The target was a DUF4440 domain-containing protein.

Target sequence: MRELAERPENVPAVFAERFNAGDAAALAEIYEDGAVFVPEPGAPVTGAALHEANARFLGLGLPITVRPRHVYTAGDVALLVVDWAIEDAGITGTATDVARRGPDGRWRYVIDSPFGGKPVEPQAARA

Starting nanobody (VHH) binder, numbered sequentially along the chain: QVQLVESGGALVQPGGSLRLSCAASGRPFMIIYVRWYRQAPGKEREWVAYINFITPSILYEDSVKGRFTISRDDARNTVYLQMNSLKPEDTAVYYCAAKIVVDKKAHDYWGQGTQVTVSS

Modelled complex:
């Protein structure tokens, strides 16, 4: 699935496919120009810093899996609760993301908050 | 081949300080996270501290919070554990363990340990 999502519940799958392909430019297309990424709770970044922060995850070269738990849609805006993991790295989270339908009918992230679902104690920290 | 080597263990008096090092070397690699563990004689190994390089996160076991500080020096591929206000109960062999990506696969690595003794 290389095209942007036509339905909000498919945005995470498009993200995972492009992330797993290691294609930073294709991954960046999933975000609106003014999108906010929160790589760490309380530390939002935008613009070039957003893409730079996402590049740290991409740089691992390890696959991500995503499991949408809930998708709440109101018109052109959706809230997504998504369980995700980079299993081989021992990194997991529950994202609370916001996507919006653009004029082209495609859904893009407006807010990507990968640890927003609940405070994350890294499972690997104590193992 | 990637290796982890701890250093800096020593004999120190109660209330003293030590800085342990965990240096990674070998073929090109990317560190995901590093954990410090310790094991006292006759005791089970216990987790001490954690630093994640990817999801910037630092965590400590409750008994060392405020006394120990984990940090990193990316230029030297080294993680440090600064141990202040040392107590006799901190006496242990300290191990670093890391999850490291080599050739697009993540592997677990352990150092051989460094002895810390806190005694009068």
């Amino acid at each position: 699935m290389r095209e942007l999502a036509e339905r909000p519940e498919n945005v995470p799958a498009v993200f995972a496919e492009r992330f797993n392909a290691g294609d930073a430019a294709a991954l960046a297309e999933i975000y609106e120009d003014g999108a906010v990424f929160v790589p760490e709770p309380g530390a939002p970044v935008t613009g070039a810093a957003l893409h730079e922060a996402n590049a740290r995850f991409l740089g691992l070269g390890l696959p991500i899996t995503v499991r949408p738990r809930h998708v709440y849609t109101a018109g052109d805006v959706a809230l997504l609760v998504v369980d995700w993991a980079i299993e081989d790295a021992g990194i997991t989270g529950t994202a609370t993301d916001v996507a919006r339908r653009g004029p082209d009918g495609r859904w893009r992230y407006v807010i990507d908050s990968p640890f927003g679902g609940k405070p994350v104690e890294p499972q690997a920290a104590r193992a | 081949q990637v290796q982890l080597v701890e250093s800096g263990g020593a004999l120190v008096q109660p209330g003293g300080s030590l800085r342990l090092s965990c240096a990674a070397s070998g073929r090109p690699f990317m560190i995901i996270y590093v954990r410090w563990y310790r094991q006292a004689p006759g005791k089970e190994r216990e987790w001490v501290a954690y630093i994640n390089f990817i999801t910037p996160s630092i965590l400590y076991e409750d008994s060392v919070k405020g006394r120990f500080t984990i940090s990193r020096d990316d230029a030297r591929n080294t993680v440090y554990l600064q141990m202040n206000s040392l107590k006799p109960e901190d006496t242990a062999v300290y191990y670093c363990a890391a999850k490291i990506v080599v050739d697009k696969k993540a592997h677990d690595y352990w150092g051989q340990g460094t002895q810390v003794t806190v005694s009068s």

All structures and binding outcomes described here were computed predictions rather than measurements.

## Variant 1: M30I

The CDR1 mutation M30I left the modelled interaction essentially unchanged. Binder M30 had packed against target G59 and L60, whereas isoleucine contacted only L60. The shorter, branched side chain thus kept the hydrophobic contact with the leucine, and the reach of methionine to G59 appeared to add little. The starting design remained the parent sequence.

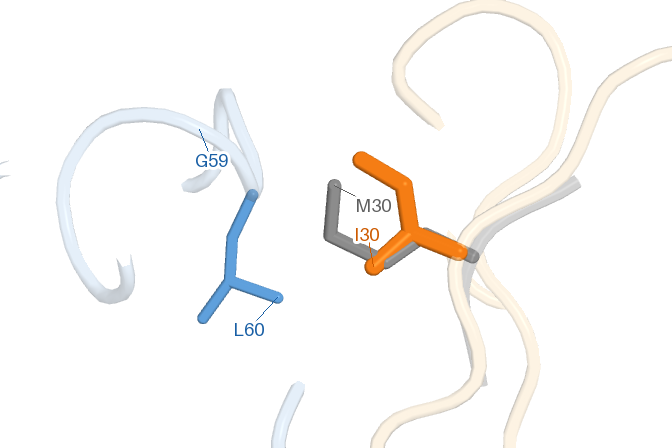
Binder mutation M30I beside target G59 and L60, with the old side chain in gray, the new one in orange and target residues in blue. Dashes in these pictures mark polar contacts in a single prediction; only those that persist from model to model count as bonds in the text.

## Variant 2: P56L

P56L, in CDR2, was predicted to stabilize the complex. Binder P56 had only grazed target E40 and R56, while leucine packed against R56, although binder framework residue W47 lost its contact with target R126. Arginine has an aliphatic stem on which a nonpolar side chain can rest, and leucine probably reached it better than the compact proline ring. Freeing the loop backbone from proline may also have helped. P56L was carried forward.

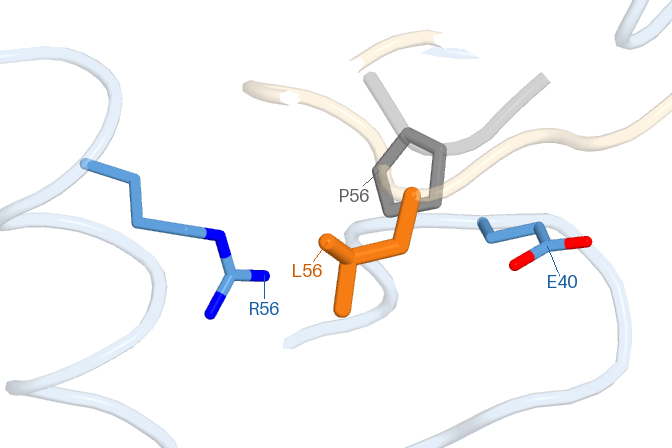
Binder mutation P56L with target E40 and R56.

## Variant 3: R35S/I54P

With R35S in CDR1 and I54P in CDR2, the modelled interaction became weaker. Binder R35 had hydrogen-bonded to the backbone of target A124 and packed against A124, A125 and A127, but the much shorter serine made no persistent target contact. Proline at binder position 54 kept the backbone hydrogen bond to target R56 and the contacts with F57 and L60, yet lacked the packing of isoleucine against R56. Either loss could have contributed, and neither mutation was kept.

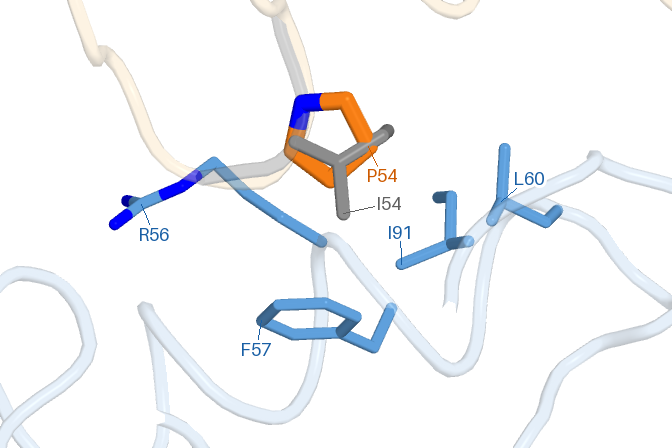
Binder mutation I54P with target R56, F57, L60 and I91.

## Variant 4: Y50S/L56F

The CDR2 pair Y50S/L56F was predicted to destabilize the complex severely. In the parent sequence, binder Y50 rested on target A125 and binder L56 on target R56. The variant could not be placed reliably on the target, so its contacts could not be interpreted. Removing an aromatic ring at one site and adding one at the other may have disturbed the fit of CDR2, but the effects were inseparable. The parent sequence was retained.

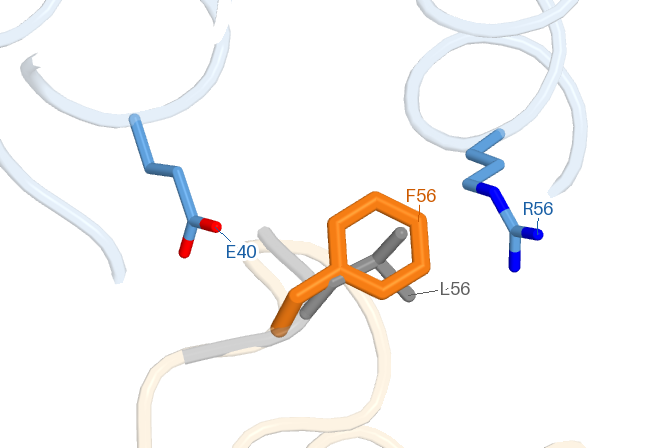
Binder mutation L56F near target E40 and R56.

## Variant 5: F53L

F53L, also in CDR2, made no appreciable difference to the predicted stability of the complex. Phenylalanine and leucine both lay at the margin of the interface, only brushing target R56. The aromatic ring therefore seemed dispensable, at least when another hydrophobic side chain took its place. The mutation was not adopted.

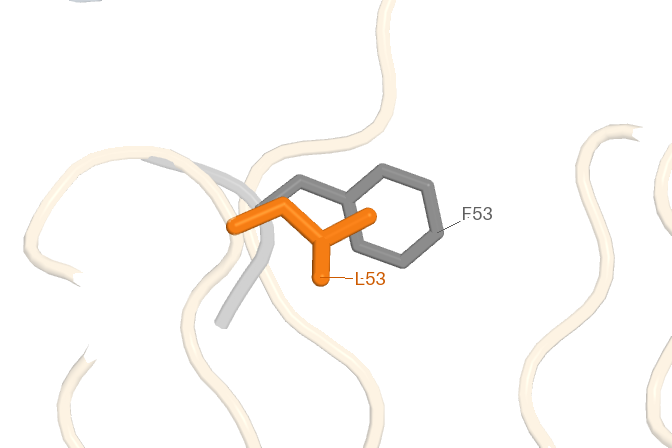
Binder mutation F53L, with no target residue near enough to be drawn.

## Variant 6: L56W

Introducing L56W into CDR2 weakened the modelled interaction. Tryptophan packed against target R56, as leucine had, so the contacts alone did not explain the difference. The large, rigid indole may have been harder to accommodate beside the arginine than a medium-sized aliphatic group. Binder L56 was retained.

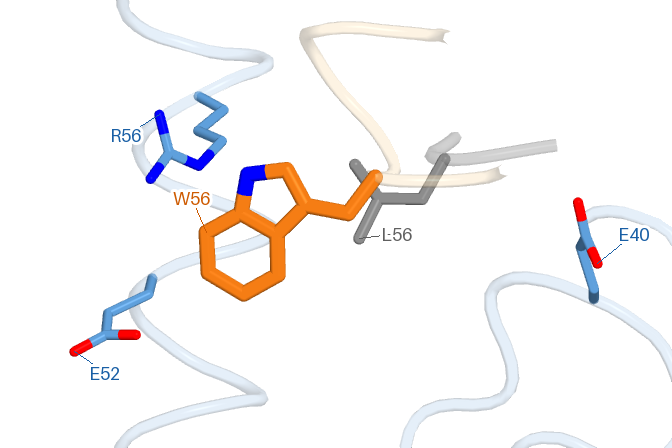
Binder mutation L56W with target E40, E52 and R56.

## Variant 7: I32Y/R35S

The CDR1 pair I32Y/R35S was predicted to destabilize the complex. Binder I32 had sat on a hydrophobic patch formed by target L60, A89 and I91, whereas tyrosine contacted only I91, and the binder shifted on the target. Serine at binder position 35 again gave up the hydrogen bond and packing of arginine with the target's C-terminal residues. Tyrosine may have been too bulky or polar for the patch, although its effect was not isolated. Both mutations were dropped.

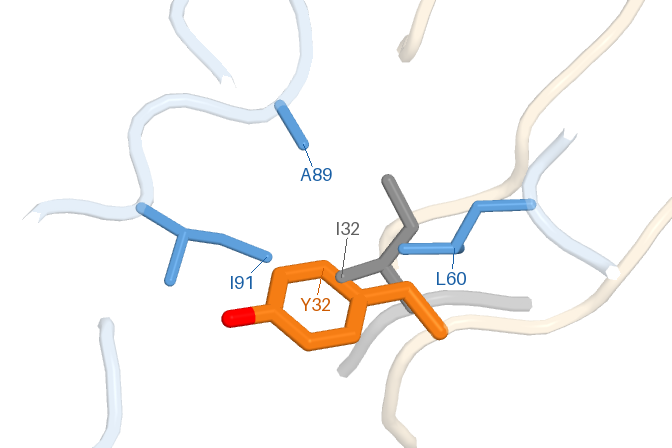
Binder mutation I32Y with target L60, A89 and I91.

## Variant 8: F53P

The modelled interaction became weaker with F53P in CDR2. Where phenylalanine had made only glancing contact with target R56, the backbone of binder P53 formed a hydrogen bond to it, but the binder adopted a different pose. Since leucine had been tolerated here, the likelier cause was the constraint that proline placed on the loop, rather than loss of the aromatic ring. The parent sequence was unchanged.

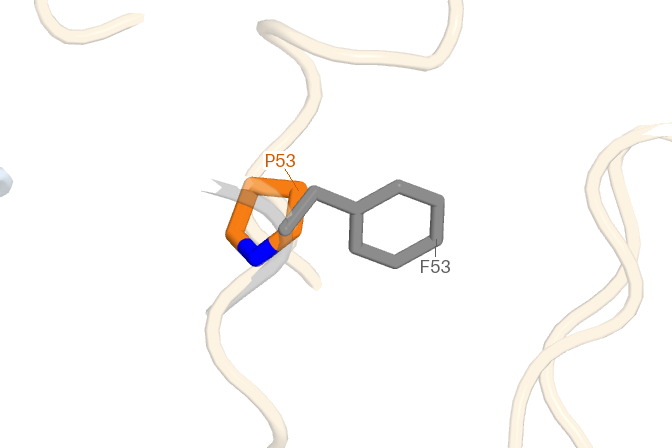
Binder mutation F53P, with the old binder superimposed on the new pose and no target residue near enough to be drawn.

## Variant 9: I54L

I54L, in CDR2, was predicted to stabilize the complex substantially. Like isoleucine, leucine formed a backbone hydrogen bond to target R56 and packed against R56, F57 and L60. The new contacts arose elsewhere: binder R35 hydrogen-bonded to target Q123, binder W47 packed against target A124, and binder Y50 against target Q123.

The unchanged partners at position 54 did not account for so large a gain. Moving the side-chain branch one carbon farther from the backbone may have improved the fit against this target helix and let other binder residues settle against the C-terminal segment. I54L joined P56L in the parent sequence.

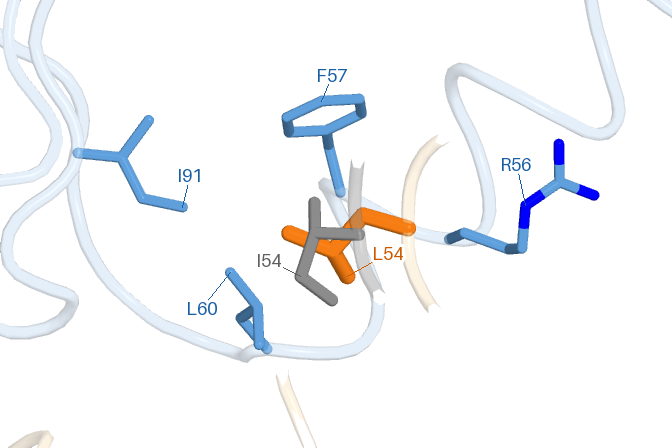
Binder mutation I54L with target R56, F57, L60 and I91.

## Variant 10: L56Q

The CDR2 mutation L56Q gave a weaker modelled interaction. Glutamine preserved the packing against target R56 and added a hydrogen bond to it. However, binder R35 lost its hydrogen bond to target Q123, and binder T55 no longer contacted target F57. A hydrogen bond at a protein surface competes with water and often yields little net benefit, so the new one may not have offset these losses. Leucine was kept.

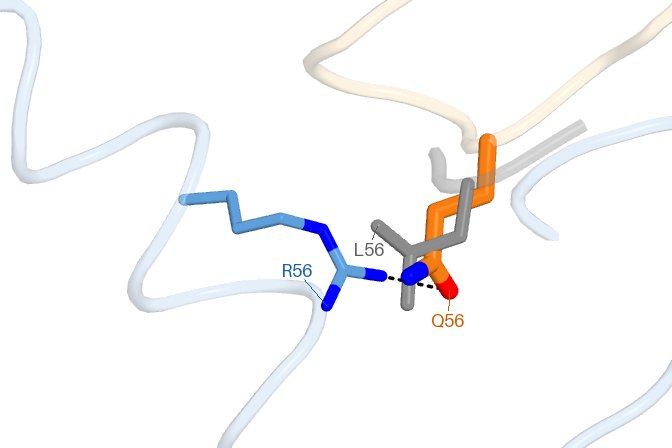
Binder mutation L56Q beside target R56.

## Variant 11: T55Y/L56W

Mutating adjacent CDR2 residues in T55Y/L56W greatly weakened the modelled interaction. Binder T55 had packed against target P39 and F57, and binder L56 against target R56, but no dependable binding arrangement emerged for the variant. L56W alone had been less damaging in an earlier parent sequence, which suggested that tyrosine added crowding where the small threonine had fitted. T55Y was not examined alone, and neither mutation was carried forward.

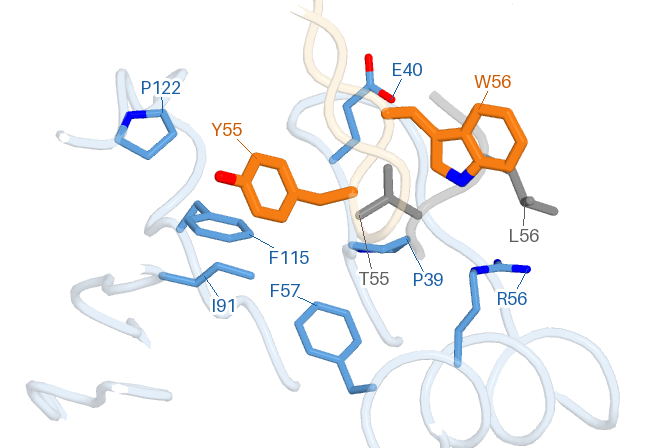
Binder mutations T55Y/L56W with nearby target residues, including P39, E40, R56 and F57.

## Variant 12: M30I/K104R

Together, M30I in CDR1 and K104R in CDR3 were predicted to stabilize the complex. Binder I30 again kept the contact with target L60 and lost that with G59. Binder R104, like the lysine before it, hydrogen-bonded to the backbone of target G61 and packed against L62. Elsewhere, the hydrogen bond from binder R35 to target Q123 disappeared.

Because M30I alone had been neutral in the starting design, K104R was the more likely contributor, although it was not tested separately and the contacts did not explain the gain. The planar guanidinium group may have offered better hydrogen-bond geometry to the target loop. Both mutations entered the parent sequence.

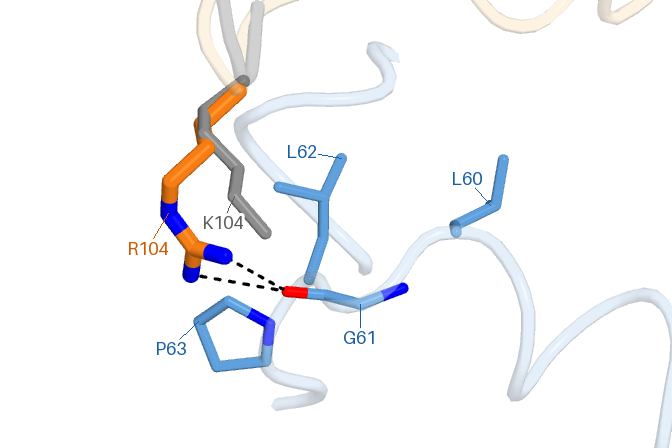
Binder mutation K104R with target L60, G61, L62 and P63.

## Variant 13: Y50R/L56P

The CDR2 combination Y50R/L56P weakened the modelled interaction. Binder position 50 exchanged packing against target A127 for a salt bridge with target E40, while proline at binder position 56 still contacted target R56. Binder R35 lost its hydrogen bond to the backbone of target R126, and binder W47 its contact with target A124. L56P reversed an earlier favorable mutation and could have explained some or all of the decline, so the value of the salt bridge remained unresolved. The variant was set aside.

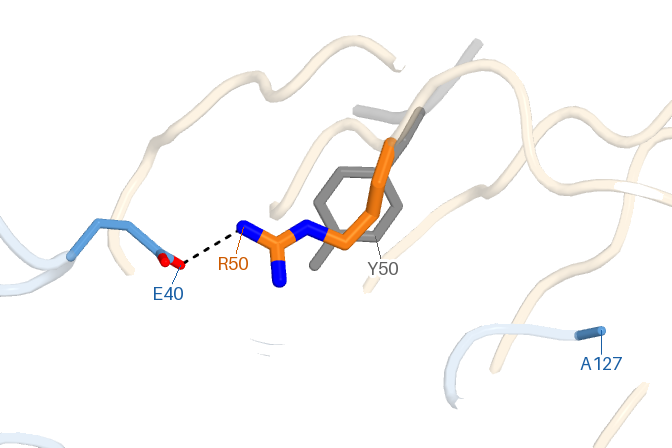
Binder mutation Y50R with target E40 and A127.

## Variant 14: L54D

L54D, in CDR2, was predicted to destabilize the complex severely. Binder L54 had packed against target R56, F57 and L60 while its backbone hydrogen-bonded to R56, but with aspartate the binder had no reliable position on the target. Placing a carboxylate against phenylalanine and leucine would remove hydrophobic packing and strip water from a charged group, a cost for which the nearby target arginine apparently did not compensate. L54 was retained.

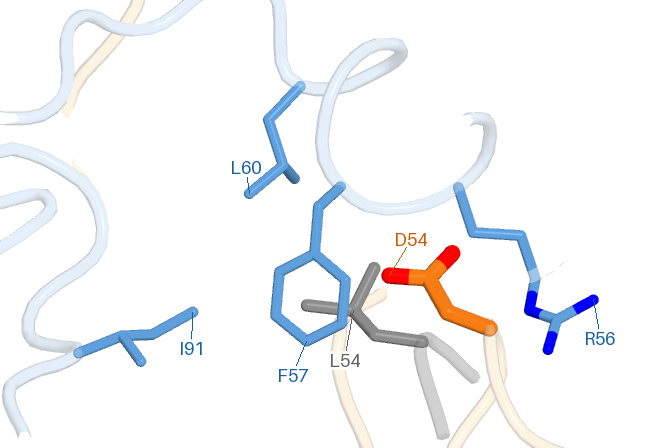
Binder mutation L54D, with the variant superimposed on the earlier design's pose beside target R56, F57, L60 and I91.

## Variant 15: R35I

The predicted stability of the complex was about the same with R35I in CDR1. Binder R35 had hydrogen-bonded to the backbone of target R126 and packed against A127, whereas isoleucine contacted target P122. Binder W47 and L59 also came to rest on P122, as did binder Y50, and W47 left target A124. Nonpolar packing around the proline appeared to compensate for the lost contacts, indicating that arginine was not essential here. The parent sequence kept R35.

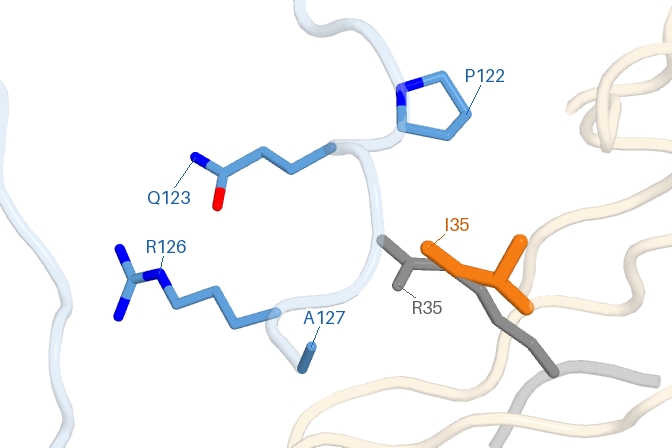
Binder mutation R35I with target P122, Q123, R126 and A127.

## Variant 16: I30Y/A106V

With I30Y in CDR1 and A106V in CDR3, the modelled interaction became much weaker. Binder Y30 contacted target G59 in place of L60. Binder A106 had formed a main-chain hydrogen bond with the backbone of target D88 and packed against A89, but valine only skimmed target L62, D88 and A89. Binder I32, R35 and T55 also lost contacts with target I91, R126 and P39, respectively, although binder Y50 gained one with target P122.

Hydrogen bonding between backbones requires a close approach, which the branched valine may have prevented. Tyrosine could also have disturbed the packing of CDR1, and neither mutation was kept.

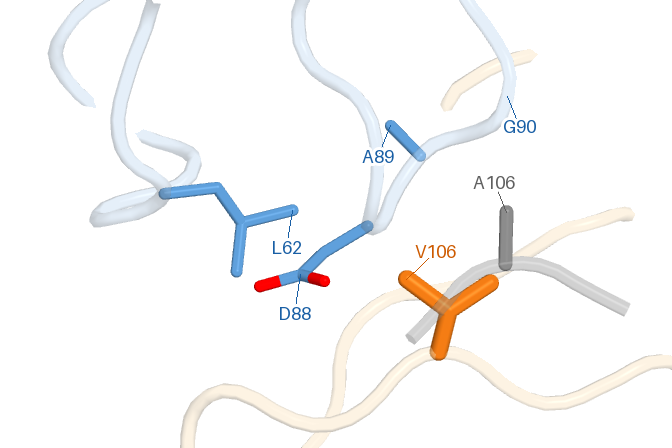
Binder mutation A106V with target L62, D88, A89 and G90.

## Variant 17: L54Y/R104W

L54Y/R104W, spanning CDR2 and CDR3, was predicted to destabilize the complex greatly. Binder Y54 still packed against target R56, F57 and L60 and also reached I91, but the backbone hydrogen bond to R56 was lost. Binder W104 lay against target L60 and G61, without the hydrogen bond to G61 or the packing against L62 that arginine had provided.

The pose shifted, bringing binder I32, R35 and W47 against target L60, A125 and R126, respectively. Meanwhile, binder R35 lost its hydrogen bond to target R126, and binder T55 separated from target P39 and F57. One or both aromatic rings probably displaced the binder, and the parent sequence was retained.

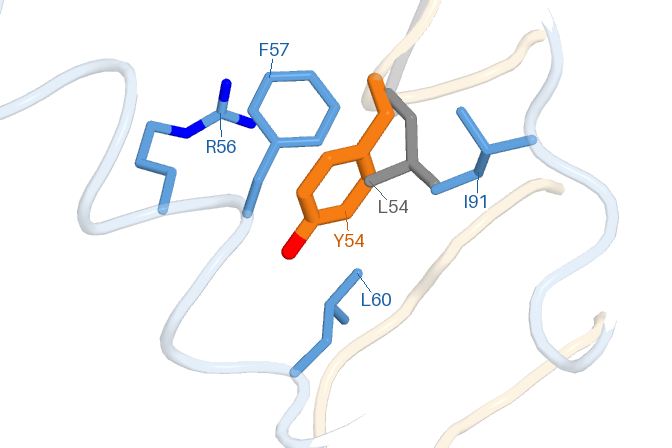
Binder mutation L54Y with target R56, F57, L60 and I91, with the old binder superimposed on the new pose.

## Final design and predicted preferences

The best design overall was variant 12, which carried M30I/I54L/P56L/K104R relative to the starting sequence. Its interface was predicted with confidence, and its modelled interaction was much stronger than that of the starting design.

Final sequence: QVQLVESGGALVQPGGSLRLSCAASGRPFIIIYVRWYRQAPGKEREWVAYINFLTLSILYEDSVKGRFTISRDDARNTVYLQMNSLKPEDTAVYYCAAKIVVDRKAHDYWGQGTQVTVSS

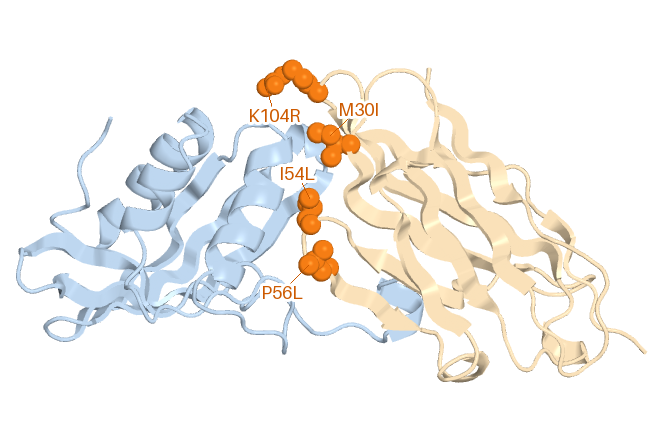
The whole final complex, with the target in pale blue, the binder in pale orange and side chains that differ from the start as orange spheres.

The predictions favored medium-sized aliphatic side chains in CDR2, set against the target helix bearing R56, F57 and L60. The clearest preference was for leucine at binder position 54, which fared far better than isoleucine or aspartate. At binder position 56, leucine was preferred to proline, glutamine and tryptophan. Between them, the small binder T55 fitted against target P39 and F57.

Around this core, the favored design placed binder I30 on target L60, where methionine served about as well, and binder I32 on target A89 and I91. In CDR3, it had V101 against target L62, a long hydrogen-bond donor, R104, at the backbone of target G61, and the small A106 beside target D88 and A89. The preferences at binder positions 32, 55, 104 and 106 were tentative because they rested on paired mutations. Contacts from binder R35, W47 and Y50 to the target's C-terminal segment were more variable, and position 35 accepted either arginine or isoleucine.

The predictions disfavored a negative charge at binder position 54, proline at 53, and every variant that introduced a bulky aromatic residue into the interface or shortened position 35 or 50 to serine. Overall, they favored closely fitting aliphatic packing that preserved the hydrogen bonds to target R56, G61 and D88.